# Learning a nanobody interface one substitution at a time

The target is a stress protein from Pseudomonadota; the chain used here may be only one domain of it. The binder is a nanobody, numbered sequentially along its chain.

Target sequence: MLQHYVFIKYQDHTPADHIDTFIEKMQALKDRIEEIKTLHIGRDELKEARSWDLILDMQFASIEDLRRYQVHPEHQAIMAFNDPHVADVGAIDFGQ

Starting nanobody sequence: QVQLQESGGGLVQAGGSLRLSCTTSGLLYLVMIYSWFRQAPGEEREFVGAIKRYRGNTDYADSVKGRFTISRDNAKNTFYLQMNSLKTEDTAVYYCAAGAGRRPSSEESYAYWGQGTQVTVSS

Structure prediction before any mutation:
């Protein structure tokens, strides 16, 4: 199993409903892309200077499956929806 | 899957200025960093500078620091190289590049490259 974490920081004044819509779109994607084995989405509550705004916690069977997911047209559409509001992205990937 | 196209090259006199543009398209969400490289005839391609796609942090080769400025306009999917105080030594083919690597000055950080635009600085 490959563990895939993505951390997102949004630009100042990003509407809260944008983030809600992104979460909704990502959760719906779990049912449409077989390569996604697990998906958990967390929203930061502490809002400190070191905090990110959102975490995607995902598992895949392999790096190859992660790559198939990344180029999937429905994932690309969601990323294009999200991208204009993103201030920073972090990621970590490791096997378990 | 990411396409890059340079524009804005040409002939300019020493001491002059020139602005290069790089238009990007395709699967941009995996692109984390943009850069410019250059290659003079008979020389290896060298790093000029880079800009982080989201944060906008910049890095420059020592030879261009203070004279060249990289910027980006994510709404237009374009990034730029403003070249001021040009010298004859700046004559080269300039390439834009995009990728996700950790080392801005390493060509290995960039999966996607433009075809290059000629900049000629006359004395």
């Amino acid at each position: 199993m490959l563990q895939h974490y993505v951390f997102i920081k949004y630009q100042d004044h990003t509407p809260a409903d944008h983030i809600d819509t992104f979460i909704e779109k990502m959760q719906a994607l779990k049912d449409r892309i077989e390569e996604i084995k697990t998906l958990h989405i967390g929203r930061d509550e502490l809002k400190e200077a070191r905090s990110w705004d959102l975490i995607l916690d995902m598992q895949f069977a392999s790096i190859e499956d992660l790559r198939r997911y990344q180029v999937h047209p429905e994932h690309q559409a969601i990323m294009a929806f999200n991208d204009p509001h993103v201030a920073d992205v972090g990621a970590i990937d490791f096997g378990q | 899957q990411v396409q890059l196209q340079e524009s804005g090259g040409g002939l300019v006199q020493a001491g002059g200025s020139l602005r290069l543009s790089c238009t990007t398209s395709g699967l941009l969400y995996l692109v984390m960093i943009y850069s410019w490289f250059r290659q003079a005839p008979g020389e290896e391609r060298e790093f000029v500078g880079a800009i982080k796609r989201y944060r906008g942090n910049t890095d420059y080769a020592d030879s261009v620091k203070g004279r060249f400025t990289i910027s980006r306009d994510n709404a237009k999917n374009t990034f730029y190289l403003q070249m001021n105080s040009l010298k004859t030594e700046d004559t080269a083919v300039y390439y834009c590049a995009a990728g996700a690597g950790r080392r801005p000055s390493s060509e290995e950080s960039y999966a996607y490259w433009g075809q290059g635009t000629q900049v000629t600085v006359s004395s």

The site on the target combines helix residues Q70, V71, Q76, M79 and D83 with loop residue V86 and strand residues A87, D88 and V89. It is a greasy patch edged by two acids, D83 and D88. The nanobody meets it with CDR1 and CDR2. At the start, L27 and Y29 of CDR1 face the helices, while R53, Y54 and R55 of CDR2 face the acids and the strand.

Every structure and every verdict on binding below is a computed estimate of interface quality, and no experiment stands behind any of them.

Each step changes the best design so far and is compared with it.

## Step 1: R55→S

Q: In CDR2, binder R55 lies against target D88 and forms a salt bridge with it. What happens when a short, uncharged serine takes its place?

A: Predicted affinity hardly moves, so the best design so far stays as it was. S55 only grazes A87, and the salt bridge is gone. The likely reading is that this charge pair adds little overall.

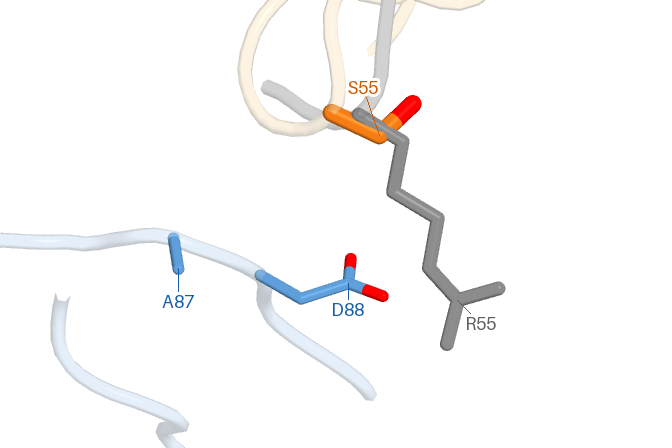
Close-up of R55→S with target residues A87 and D88; the old side chain is gray, the new one orange and the target's residues blue. Here and below, any dashes link polar atoms that lie close in one sampled model; the text counts only contacts that most of the models share.

## Step 2: Y29→V, L30→D, Y54→M

Q: Two substitutions fall in CDR1 and one in CDR2. Y29 hydrogen-bonds to the backbone of Q70 and rests on H75 and M79; L30 just reaches Q70. Y54 hydrogen-bonds to D83 and covers D83, V86, A87, D88 and V89. Can the interface take all three changes?

A: The predicted effect is strongly negative, and none of the three is kept. The model offers no trustworthy placement, so new contacts can't be read. Losing the broad tyrosine ring at 54 may matter, but the step cannot separate the three.

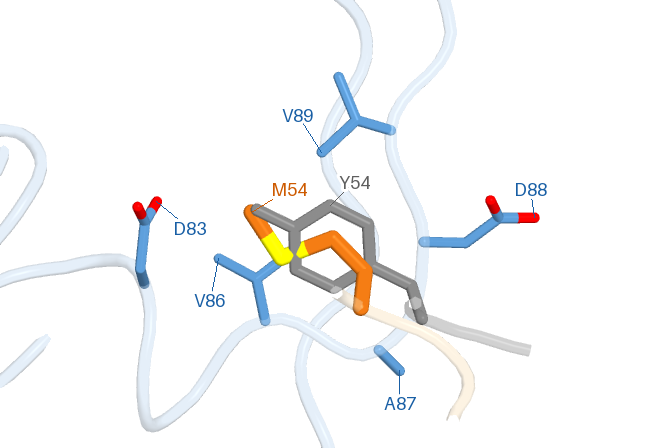
Close-up of Y54→M with target residues D83, V86, A87, D88 and V89.

## Step 3: Y54→N

Q: Here Y54 changes alone, from a large aromatic residue to a small polar one. It starts with the same hydrogen bond to D83 and the same wide contact across the strand. Is asparagine's polarity enough?

A: No: this is a far poorer predicted binder, and Y54 stays. The binding pose is not reliably predicted. With only one residue changed, the loss belongs to this position, probably because asparagine lacks the ring's nonpolar surface.

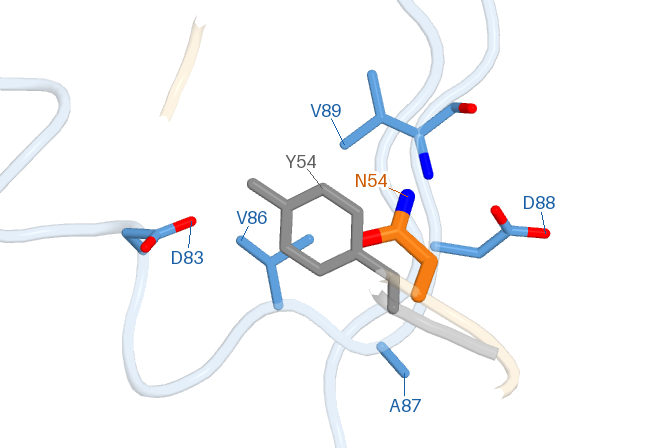
Close-up of Y54→N, laid onto the earlier design's pose, with target residues D83, V86, A87, D88 and V89.

## Step 4: Y29→V, R53→K, R55→K

Q: Y29 in CDR1 gives up its ring and its bond to the Q70 backbone. In CDR2, R53 (salt bridge with D83) and R55 (salt bridge with D88) each swap one positive charge for another. Does the trade pay?

A: Predicted affinity rises, and all three substitutions carry forward. V29 sits against Q76 and M79, K53 keeps the bridge to D83, and K55 touches D88 while its backbone hydrogen-bonds with that of A87. L30 also gains contact with V71. Valine's smaller, nonpolar side chain may suit the helix surface, though the gain is shared by three changes.

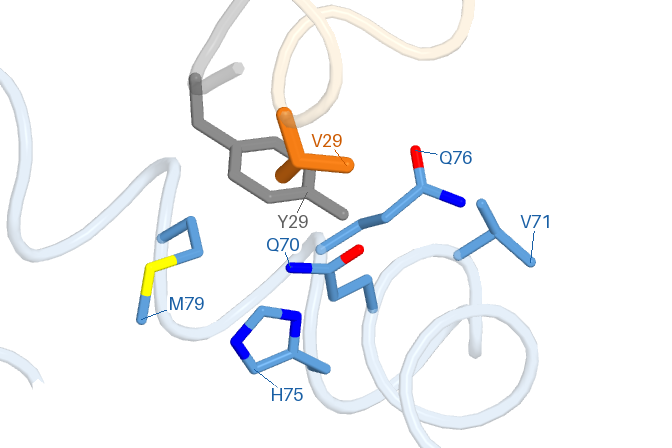
Close-up of Y29→V with target residues Q70, V71, H75, Q76 and M79.

## Step 5: L27→I, L30→R, Y54→W

Q: L27 and L30 in CDR1 now both rest on V71. One becomes a branched isomer, the other a charged arginine. Meanwhile Y54, bonded to D83 and lying over V86, D88 and V89, becomes the larger tryptophan. Is more aromatic surface better?

A: Predicted affinity falls steeply, and the best design so far is unchanged. No dependable pose emerges. Arginine is a poor match for nonpolar V71, and tryptophan may be too big for its space, but the blame can't be divided.

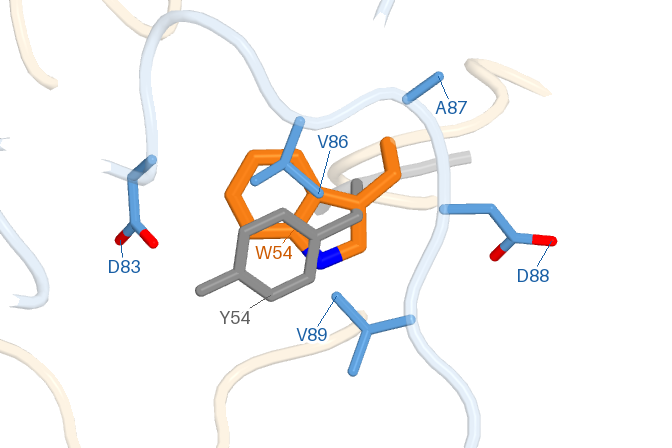
Close-up of Y54→W with target residues D83, V86, A87, D88 and V89.

## Step 6: L27→F, L30→G, K53→T

Q: The two leucines on V71 change in opposite directions, one to a bulky ring and one to no side chain at all. K53, which holds the salt bridge to D83, becomes a neutral threonine. How much of this can the site absorb?

A: Very little, by this estimate: the combination is a far poorer predicted binder and is dropped. Its pose is uncertain. Threonine cannot form the salt bridge with D83, a plausible part of the loss.

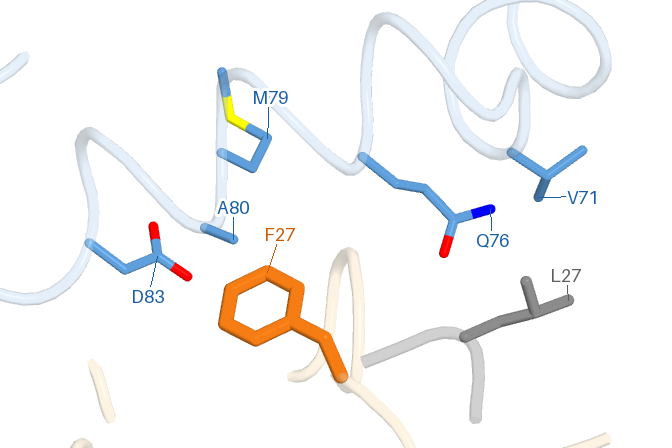
Close-up of L27→F, laid onto the earlier design's pose, with target residues V71, Q76, M79, A80 and D83.

## Step 7: L27→Y, V29→L, Y54→E

Q: In CDR1, L27 on V71 becomes tyrosine, and V29 on Q76 and M79 becomes leucine. In CDR2, Y54, beside both D83 and D88, becomes glutamate. What does a negative charge do there?

A: The predicted effect is heavily negative, so nothing is kept. The model does not settle on a pose. Glutamate would probably be repelled by the two target acids, although the CDR1 changes may contribute too.

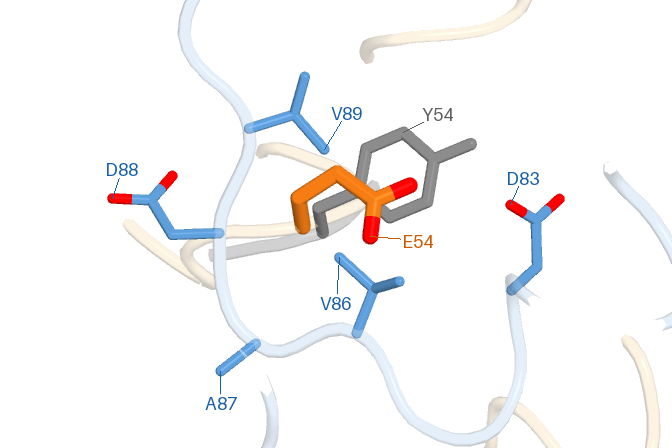
Close-up of Y54→E with target residues D83, V86, A87, D88 and V89.

## Step 8: G26→A, L27→D, K55→L

Q: G26 only brushes Q76, and L27 rests on V71; they become alanine and aspartate. K55, which touches D88 and shares a backbone hydrogen bond with A87, becomes leucine. Would the site accept this exchange of charge and grease?

A: Predicted affinity drops a long way, and the best design so far stands. Contacts cannot be read with confidence. A charged aspartate facing nonpolar V71 is a likely problem, but not an isolated one.

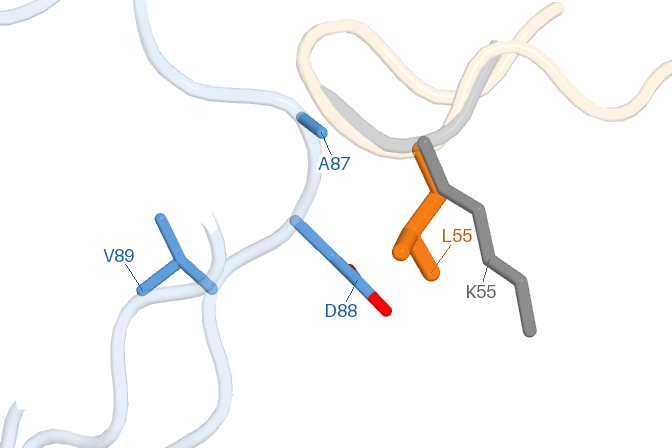
Close-up of K55→L, laid onto the earlier design's pose, with target residues A87, D88 and V89.

## Step 9: K55→Y

Q: Now K55 changes by itself. Its contact with D88 and its backbone bond with A87 are in play as a flexible, charged chain gives way to an aromatic ring. Does a ring help here as it does at 54?

A: It does not; the result is a much poorer predicted binder, and K55 remains. No firm pose is predicted. Since this is the only change, the loss is tied to tyrosine at 55, perhaps because the rigid ring is too bulky there.

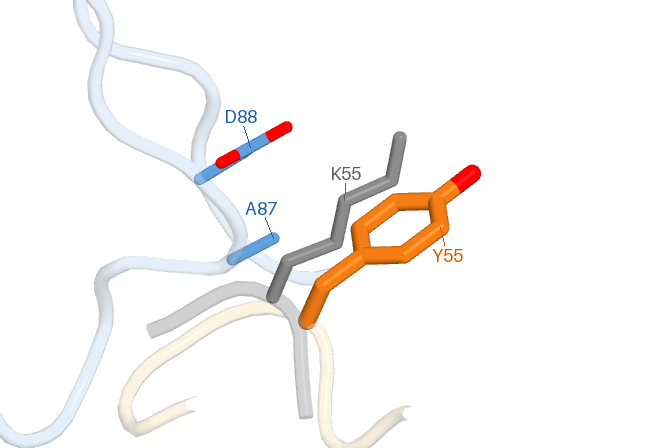
Close-up of K55→Y with target residues A87 and D88.

## Step 10: V29→M, K53→R, K55→L

Q: V29 rests on Q76 and M79, K53 bridges to D83, and K55 touches D88 and bonds through its backbone with A87. The substitutions bring a longer nonpolar chain, a different positive charge and a leucine. Better or poorer?

A: Poorer, though not drastically, and the earlier residues stay. M29 moves to Q70, R53 keeps the D83 bridge, and L55 rests on A87. The G26 backbone gains a hydrogen bond to Q76, and binder N74 reaches D83. Against that, L30 leaves V71, and Y54 loses both its bond to D83 and its contact with D88. Those losses may outweigh the gains.

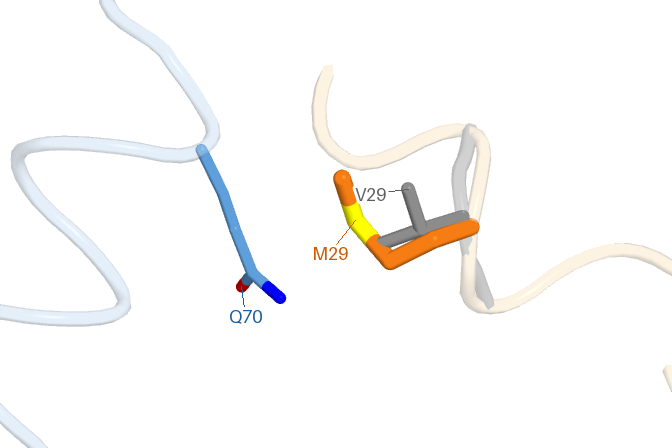
Close-up of V29→M, with the old binder laid onto the new pose, and target residue Q70.

## Step 11: L27→V, Y54→I, K55→L

Q: Three nonpolar residues arrive together. They replace L27 on V71, Y54 with its D83 bond and its cover over V86, D88 and V89, and K55 beside A87 and D88. Is greasiness alone sufficient?

A: Apparently not: predicted affinity falls sharply, and the set is rejected. The pose is unreliable. Isoleucine is nonpolar but lacks an aromatic ring, which may be what position 54 misses, with the other two changes still under suspicion.

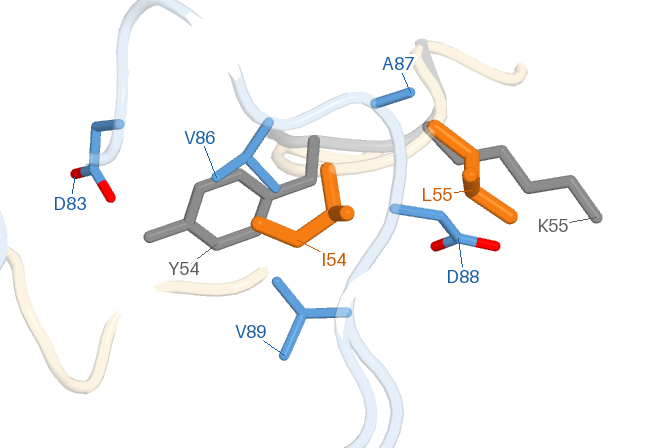
Close-up of Y54→I and K55→L, laid onto the earlier design's pose, with target residues D83, V86, A87, D88 and V89.

## Step 12: M32→Q

Q: M32 lies in CDR1 but has no steady contact with the target. Can exchanging it for polar glutamine matter at all?

A: Yes, the predicted effect is positive, and Q32 joins the best design so far. It makes no steady target contact either, so the contacts don't explain the gain.

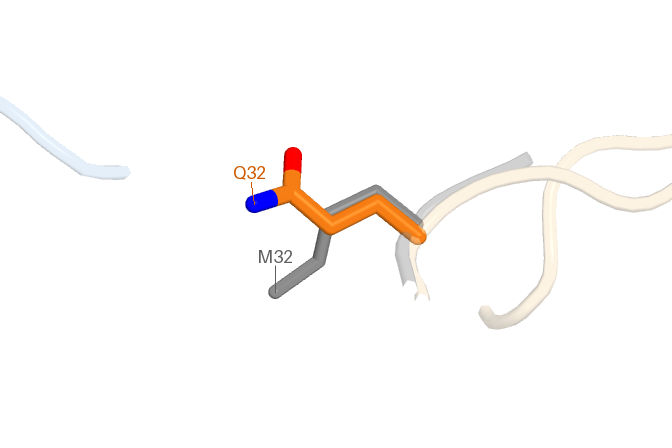
Close-up of M32→Q, with no target residue close enough to be drawn.

## Step 13: K55→G

Q: In the current pose, K55 simply lies against D88. Glycine removes the whole side chain. Does the interface miss it?

A: It seems not to. This is a better predicted binder, and G55 is carried forward. The backbone of G55 hydrogen-bonds with that of A87. Glycine's small size may let the loop sit comfortably against the strand.

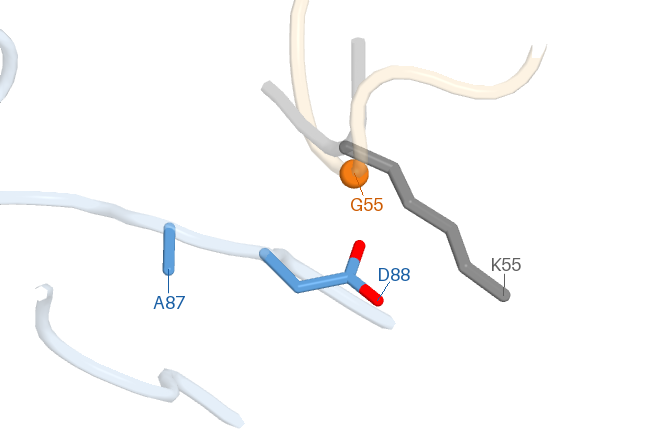
Close-up of K55→G with target residues A87 and D88.

## Step 14: L27→M, K53→Y, Y54→H

Q: L27 touches V71, K53 bridges to D83, and Y54 bonds to D83 while covering V86, D88 and V89. Methionine, tyrosine and histidine replace them. If many contacts survive, does the binding?

A: Predicted affinity falls far, and the best design so far is retained. Yet M27 still meets V71, Y53 and H54 both hydrogen-bond to D83, H54 still covers V86, D88 and V89, and K52 gains a salt bridge with D88. The swap of a charged bridge at 53 for a neutral bond may hurt, but the contact list does not account for so large a drop.

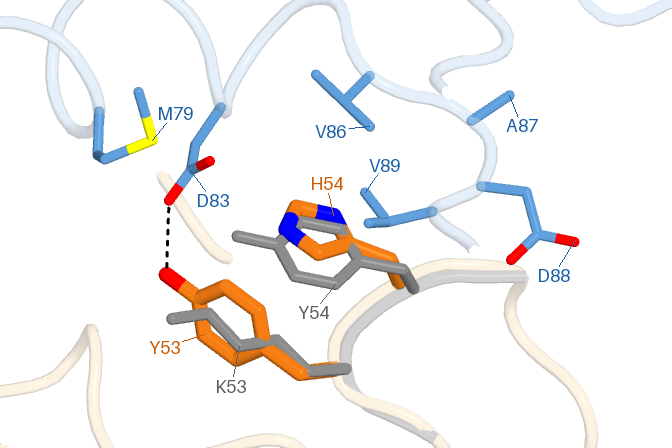
Close-up of Y54→H and K53→Y with target residues M79, D83, V86, A87, D88 and V89.

## Step 15: V31→I, Y54→F, G55→P

Q: V31 in CDR1 has no steady target contact. Y54 would lose the hydroxyl that bonds to D83 but keep its ring, and G55 would trade its backbone bond with A87 for a proline. What is the net effect?

A: The net effect is positive in prediction, and all three are kept. F54 still covers D83, V86, D88 and V89, P55 rests on D88, and I31 stays clear of the target. Retaining the aromatic surface may count for more than the lost hydrogen bonds, though the gain cannot be assigned to one change.

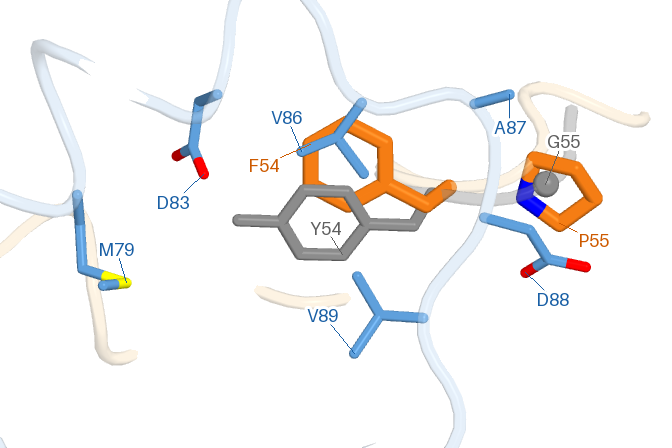
Close-up of Y54→F and G55→P with target residues M79, D83, V86, A87, D88 and V89.

## Step 16: F54→Y

Q: This restores tyrosine at 54 alone, within the new surroundings. F54 lies over D83, V86, D88 and V89. Does regaining a hydroxyl help?

A: The variant is a poorer predicted binder, so F54 stays. Y54 recovers the hydrogen bond to D83 but loses contact with D88, and K53 loses its salt bridge with D83. The new polar bond probably does not repay that loss.

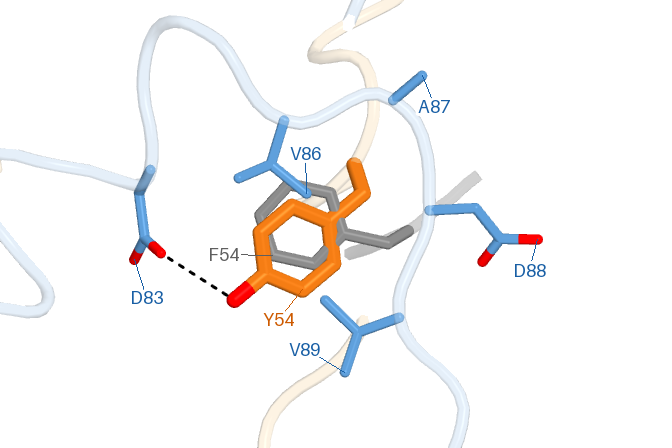
Close-up of F54→Y with target residues D83, V86, A87, D88 and V89.

## Step 17: G26→S, L27→I, F54→M

Q: G26 barely reaches Q76, L27 rests on V71, and F54 spans D83, V86, D88 and V89. Serine, isoleucine and flexible methionine replace them. Can methionine stand in for the ring?

A: Not in this company: predicted affinity falls sharply, and none is kept. S26 has no steady contact, I27 merely skims Q76, and M54 keeps D83, V86 and V89 but not D88. L30 moves onto Q70, and K53 loses its bridge to D83. The loss of aromatic surface and charge pairing may both contribute.

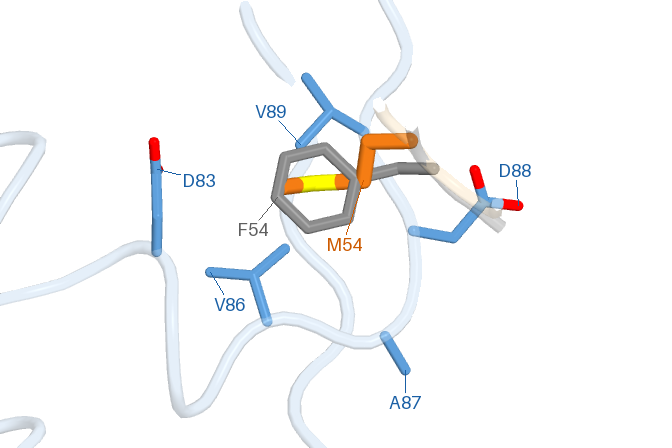
Close-up of F54→M with target residues D83, V86, A87, D88 and V89.

## The final design

The best design overall comes from step 15, and it is a far better predicted binder than the starting nanobody.

Final nanobody sequence: QVQLQESGGGLVQAGGSLRLSCTTSGLLVLIQIYSWFRQAPGEEREFVGAIKKFPGNTDYADSVKGRFTISRDNAKNTFYLQMNSLKTEDTAVYYCAAGAGRRPSSEESYAYWGQGTQVTVSS

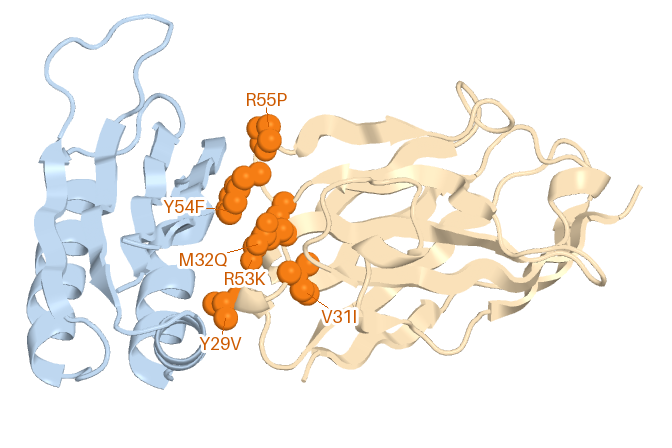
The whole final complex, with the target pale blue, the binder pale orange and the side chains that differ from the start shown as orange spheres.

## What this target wants from a binder

The predictions favor an aromatic, nonpolar side chain at 54, spread over D83, V86, D88 and V89. Phenylalanine beats tyrosine when tested alone in the final setting, and asparagine alone fails badly in the starting one. Tryptophan, histidine, methionine, isoleucine and glutamate appear only in losing combinations, so the case against each is weaker.

At 53, they favor a positive charge facing D83. Lysine and arginine both form the salt bridge; threonine and tyrosine occur only in losing groups.

Position 55 seems to want something compact or flexible rather than a bulky ring. Glycine improves on lysine, proline arrives in a winning group, and tyrosine alone does great harm. Leucine never appears in a gain, but always has company.

In CDR1, leucine at 27 and 30 against V71 and valine at 29 against Q76 and M79 look suitable. Every replacement tried for either leucine sits in a losing combination, so these preferences remain tentative. It seems wise to avoid placing negative charge near D83 and D88, or charge against V71.

Finally, glutamine at 32 helps without steady contact, a reminder that a contact list does not capture everything the predictions reward.